Biochemist: The target is a [ribosomal protein bS18]-alanine N-acetyltransferase from unclassified candidate division Zixibacteria, and the binder is a 123-residue nanobody.

Target sequence: MPDLVEKLTIKNMQPEDVDEVVAIEKQSFSDPWSKENFLAELDLPFSWVWVAKIKNQLTGYCCCWEIEGELQIANLAVHPKFRNQELGRKILQEILNRACQRKVKKVTLEVRESNQFGLKLYYAFGFTEIGRRKRYYQKPVEDGLILAKILE

Starting nanobody: QVQLVESGGGLAQAGGSLRLSCAASGRSLIAYAVAWFRQPPGKEREFVAAGSPGGVQTYYADSVKGRFTISRDNAKNTVYLQMNSLKPEDTAVYYCAAIKFRWSERAEFYDYWGQGTQVTVSS

Structure prediction before any mutation:
Amino acid sequence: MPDLVEKLTIKNMQPEDVDEVVAIEKQSFSDPWSKENFLAELDLPFSWVWVAKIKNQLTGYCCCWEIEGELQIANLAVHPKFRNQELGRKILQEILNRACQRKVKKVTLEVRESNQFGLKLYYAFGFTEIGRRKRYYQKPVEDGLILAKILE
Amino acid sequence: QVQLVESGGGLAQAGGSLRLSCAASGRSLIAYAVAWFRQPPGKEREFVAAGSPGGVQTYYADSVKGRFTISRDNAKNTVYLQMNSLKPEDTAVYYCAAIKFRWSERAEFYDYWGQGTQVTVSS
């Protein structure tokens, strides 16, 4: 799929995007965020809430929380039909570019230890495991890994 | 440093209501997940409810779902637990706890704790 990444646009999520986001969320996570949760995130001043589109088709989204020089990647997903490391890679790169521009010192996230695609992506971007929370996730019960990237 | 102080505990009859408050000082709670835990007499501390940073997303233990509501007033730097339809089984010391960003049902992951407030529900 050459050129898909070249055609990707990343924009602030709008209320009219949320139904499509929820549809992807339900396909991607066993405990999905609700429509009301996504709508509420749009109003939080510390929240970055983005969608990624190709020709007006929603292909992915993220939610990050920037507070006191730290950034948490709270949610990052790619539409199943477009799932590959390149679209997720582009979204993550844009998150990190914005974090650098805003002088964020540290980016963190938690991820299921079984999430092989996410781990491969994050390790490729220089995230490292800094902790583990035993039995952190439910449905199913699973350890969560805490990953971090220090920014210069 | 975040300092947490619970209040609003006391005696209630079964079916009654209480509202607990967790007031924070030293730092804003906006970046913090805040949870309520409780310790019934002679038992281990157990999870009750949690809210994500800003209070947007909320989570409840099955035993309180539908009866308890966690909320927050970010301007007052205070988190609340509204407890309705109280049962004798809700008798416990209630604690608020805070951790930066992501919540957990596991008490050992929380960095900051209040001193607790007693709730007693009589039949």

How does it sit?

Structural biologist: All structures and outcomes here are computed predictions, not experimental measurements. Numbering runs sequentially along each chain, without an antibody scheme. In CDR1, R27 forms a salt bridge with target E68, while I30 and A31 lean on target F46 and I67. In CDR2, P53, V56 and Q57 cover a largely hydrophobic surface including target W33, L44, F46 and W65. In CDR3, F101 lies against target W65 and its neighbors, flanked by K100 and R102, which pair with target E70 and E110.

Biochemist: The first candidate is F109->K in CDR3. What happens?

Structural biologist: F109 only grazes target R133. The mutation is disfavored by the calculation, and no reliable pose emerges. Lysine beside arginine could be repelled, but that is an inference.

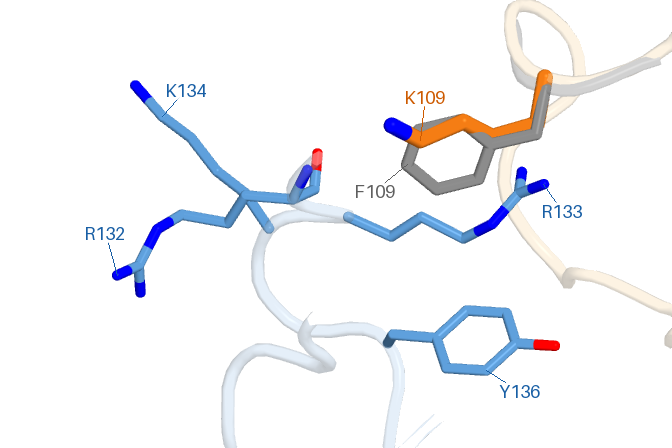
F109->K overlaid on the earlier pose near target R133, K134 and Y136, with the old side chain gray, the new one orange and target residues blue. Dashes in these pictures mark polar contacts in a single prediction; the text follows the consensus of the predictions, so the two can differ.

Biochemist: What about G54->T in CDR2, where glycine just brushes target F46?

Structural biologist: It comes out behind the starting design in the prediction. Threonine hydrogen-bonds to target E41 and touches L44 and W65, but the nanobody shifts, separating its P53 from target F46 and its F101 from target E70. Making room for a side chain may cost more than the new contacts return.

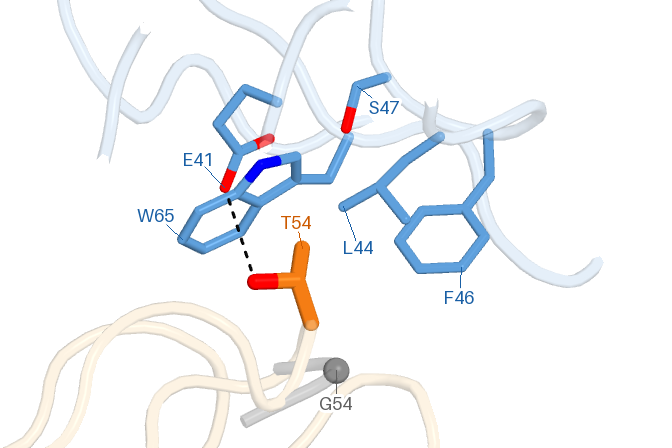
G54->T with target E41, L44, F46 and W65.

Biochemist: And F101->Y?

Structural biologist: F101 rests against target W65, I67, E70 and Q72, all on strands. Tyrosine underperforms in silico. Its placement is uncertain, so I can only suggest that the added hydroxyl is hard to accommodate there.

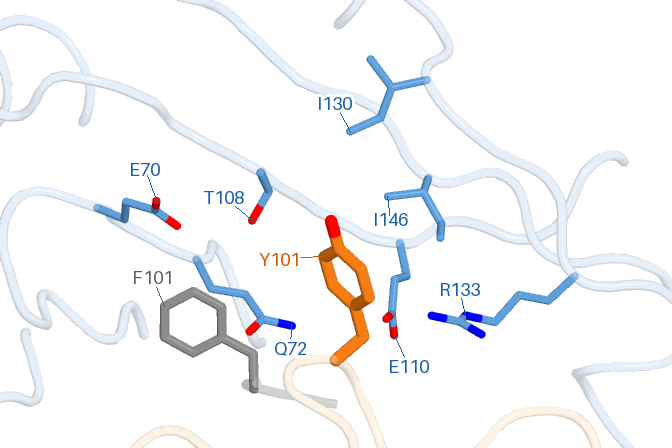
F101->Y with target E70, Q72, T108 and E110.

Biochemist: Suppose the glycine near target F46 changes along with that ring, as G54->R + F101->Y?

Structural biologist: The pair is expected to reduce affinity, so the starting design stays. There is no dependable pose to explain it, and arginine's own effect is unclear.

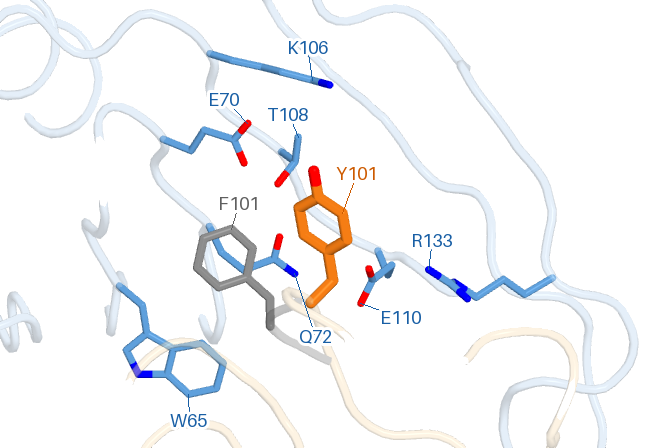
F101->Y from the double mutation, overlaid on the earlier pose near target W65, E70 and Q72.

Biochemist: How does P53->W + F109->Y fare?

Structural biologist: P53 nestles against target F46 and W65, and F109 skims target R133. This candidate also falls behind in the prediction, with no trustworthy pose. Tryptophan may be too bulky, or the loop may need proline's rigidity, though either mutation could be responsible.

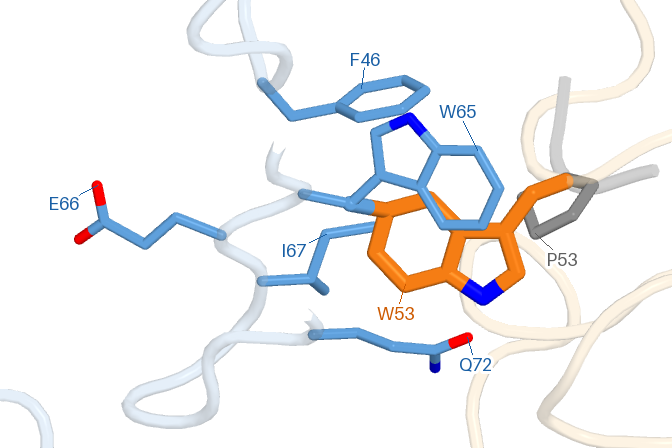
P53->W with target F46, W65 and I67.

Biochemist: K100->R changes the lysine paired with target E70. What follows?

Structural biologist: The calculation favors it, making this the best design so far. Arginine bridges to both E68 and E70 of the target, and binder Q57 gains a hydrogen bond to target E41. The broad guanidinium group probably suits this acidic patch better than lysine's single amine.

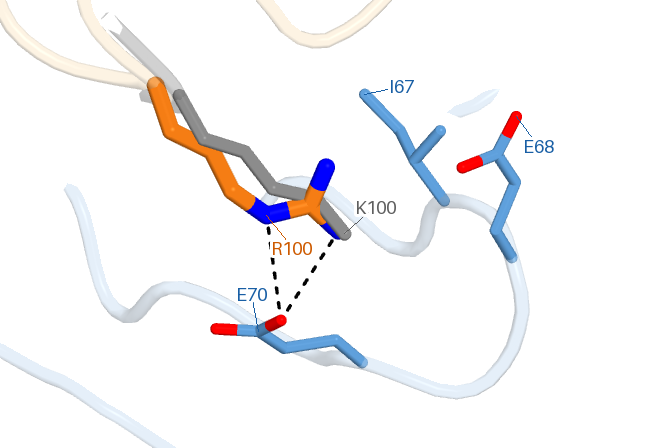
K100->R with target I67, E68 and E70.

Biochemist: With R100 carried forward, what does V56->F do?

Structural biologist: V56 touches target A40 and L44. Phenylalanine underperforms badly in silico. It keeps only the L44 contact, and the nanobody moves, gaining contacts elsewhere while its Q57 loses target W33 and E41. The ring seems too large for this spot at the end of a target helix.

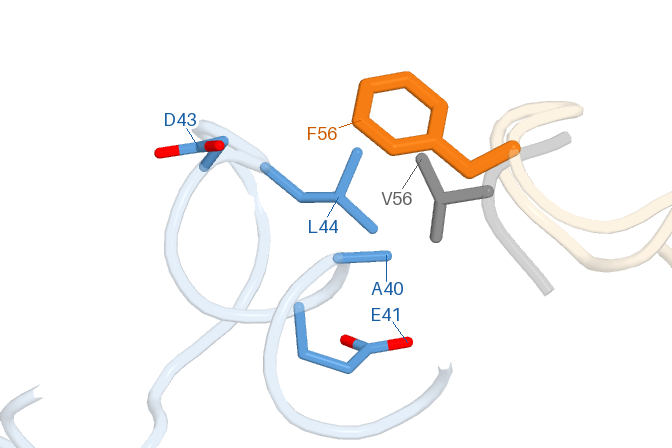
V56->F with target A40, E41 and L44.

Biochemist: And next door, Q57->F?

Structural biologist: Q57 lies against target W33 and N37 and hydrogen-bonds to N37 and E41. The mutation is expected to reduce affinity sharply. The new pose is unresolved, but a phenyl ring cannot supply the amide's hydrogen bonds, a plausible cause.

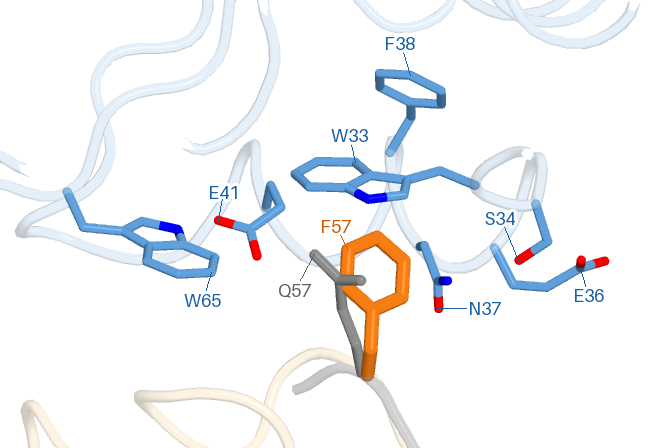
Q57->F overlaid on the earlier pose near target W33, N37 and E41.

Biochemist: What of T58->I, where threonine has no consistent contact with the target?

Structural biologist: It comes out ahead in the prediction and joins R100 in the best design so far. Isoleucine merely brushes target N37, so the contacts don't explain the gain.

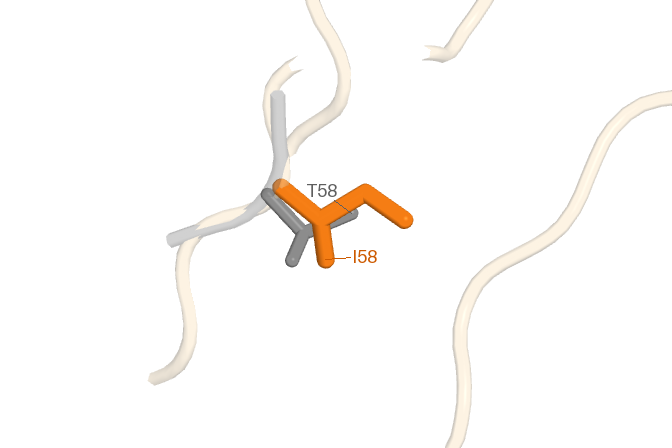
T58->I, with no target residue close enough to be drawn.

Biochemist: From there, how about S28->A + R100->I?

Structural biologist: S28 in CDR1 lightly touches target E68, and R100 now pairs with target E70. The calculation strongly disfavors this candidate and settles on no clear pose. Removing the salt bridge is the likelier cause, although the mutations aren't separated.

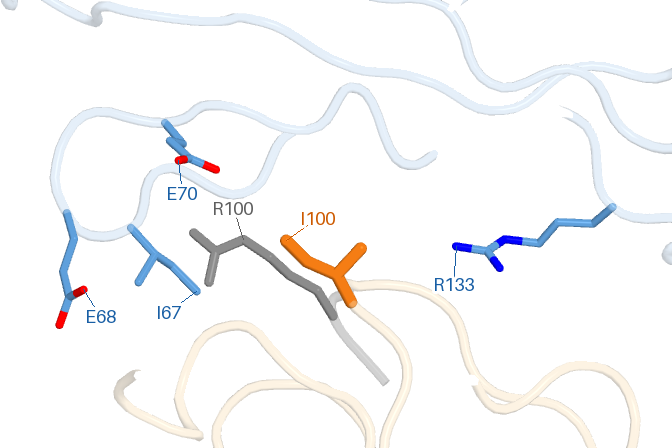
R100->I with target I67, E68, E70 and R133.

Biochemist: What happens with P53->L + R106->L?

Structural biologist: P53 contacts target F46 and W65. R106, in CDR3, lies along target R135 and hydrogen-bonds to its backbone despite their like charges. The candidate lands far behind in the prediction. L53 retains target W65 but loses F46, L106 meets target Q138 instead, and binder R102 stops packing against target E110. A new salt bridge from binder D111 to target R133 and relief of the charge repulsion apparently cannot offset those losses.

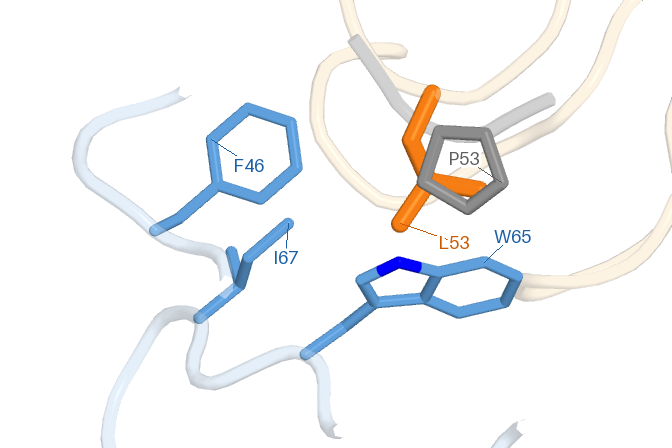
P53->L with target F46, W65 and I67.

Biochemist: And R100->F + F109->N?

Structural biologist: R100 holds target E70, while F109 by now rests on target R133 and Y136. Together the mutations are expected to reduce affinity greatly. F100 reaches target Q72 and Y136, and N109 touches target Y136 and hydrogen-bonds to the K134 backbone. However, position 100 loses its salt bridge, and the pose shifts, costing CDR2 contacts with target W33, L44 and F46. The positive charge may help keep the nanobody aligned.

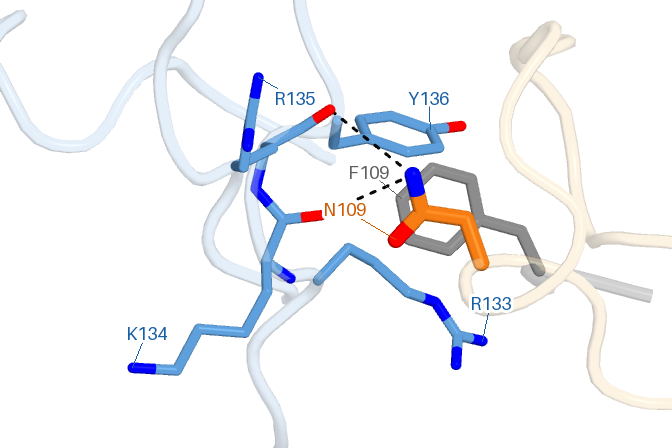
F109->N with target R133, K134, R135 and Y136.

Biochemist: How does V56->G + F109->H compare?

Structural biologist: Valine sits against target A40 and L44, and phenylalanine against target R133 and Y136. This pair outperforms the best design so far in silico, and both mutations are kept. G56 hardly touches valine's partners. H109 stays on target Y136, hydrogen-bonds to the backbone of target K134, and uses its own backbone to bond to target R133. Those polar contacts may help, as may less bulk at 56, but neither mutation can be credited alone.

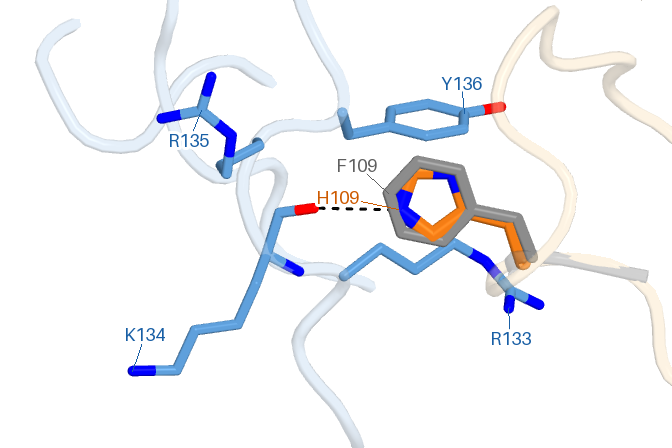
F109->H with target R133, K134, R135 and Y136.

Biochemist: What does I30->V do to the CDR1 residue resting on target F46?

Structural biologist: The prediction is essentially level, so isoleucine stays. Valine still meets target F46 and also touches I67, suggesting that either branched hydrophobic side chain serves.

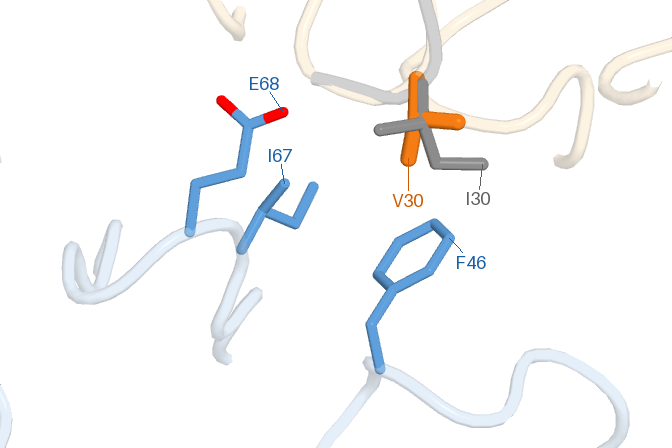
I30->V with target F46, I67 and E68.

Biochemist: And G54->K, with glycine now just skimming target L44 and F46?

Structural biologist: It is heavily disfavored by the calculation. Lysine forms a salt bridge with target E41 and lies along L44, F46 and W65. Yet the nanobody is displaced, and its A31, P53 and Q57 lose target I67, F46 and W33, respectively. As with threonine, attractive local contacts seem to come at the expense of the wider fit.

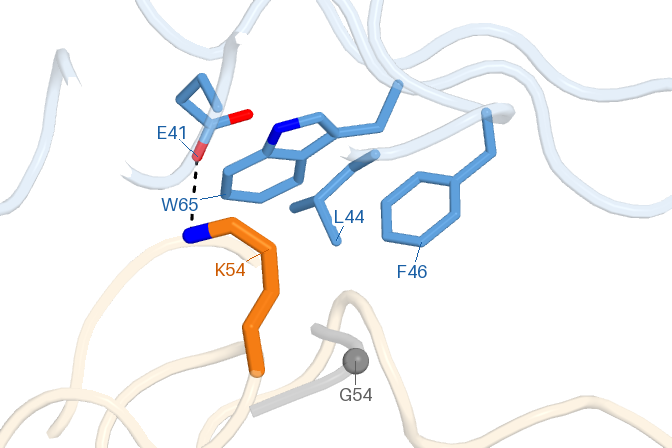
G54->K with target E41, L44, F46 and W65.

Biochemist: Which design is best overall?

Structural biologist: The one carrying V56->G + T58->I + K100->R + F109->H. It comes out far ahead of the start in the prediction, with a confidently modelled interface.

Final sequence: QVQLVESGGGLAQAGGSLRLSCAASGRSLIAYAVAWFRQPPGKEREFVAAGSPGGGQIYYADSVKGRFTISRDNAKNTVYLQMNSLKPEDTAVYYCAAIRFRWSERAEHYDYWGQGTQVTVSS

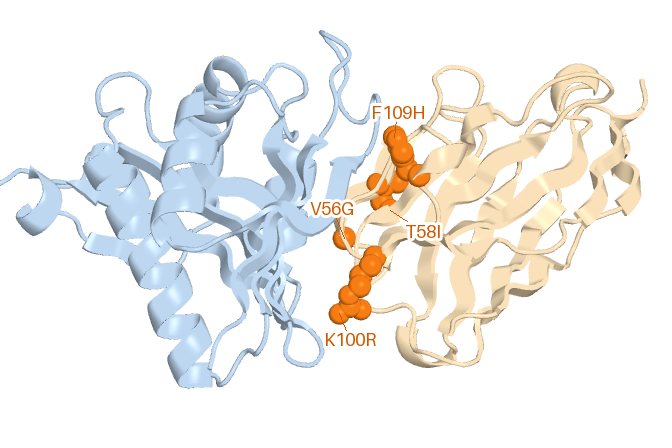
The whole final complex, with the target pale blue, the binder pale orange and side chains that differ from the start as orange spheres.

Biochemist: So what does this target want from a binder?

Structural biologist: The predictions favor a close hydrophobic fit over target F46, W65 and I67, supplied by binder A31, P53, F101 and isoleucine or valine at 30. Around that, they favor matched polar groups: binder Q57 hydrogen-bonding to target N37 and E41, and a positive charge at 100, preferably arginine, facing target E70. Binder R102, W103, S104, R106 and H109 line the target stretch from R133 to Y137. Histidine at 109 is favored together with glycine at 56, and isoleucine at 58 helps for unclear reasons.

They argue against threonine or lysine in place of binder G54, phenylalanine at 56 or 57, tyrosine at 101 and lysine at 109. Replacing P53 or removing the charge at 100 also looks costly, though that evidence comes from paired mutations. Added contacts tend not to pay when they pull CDR2 off the surface it already fits.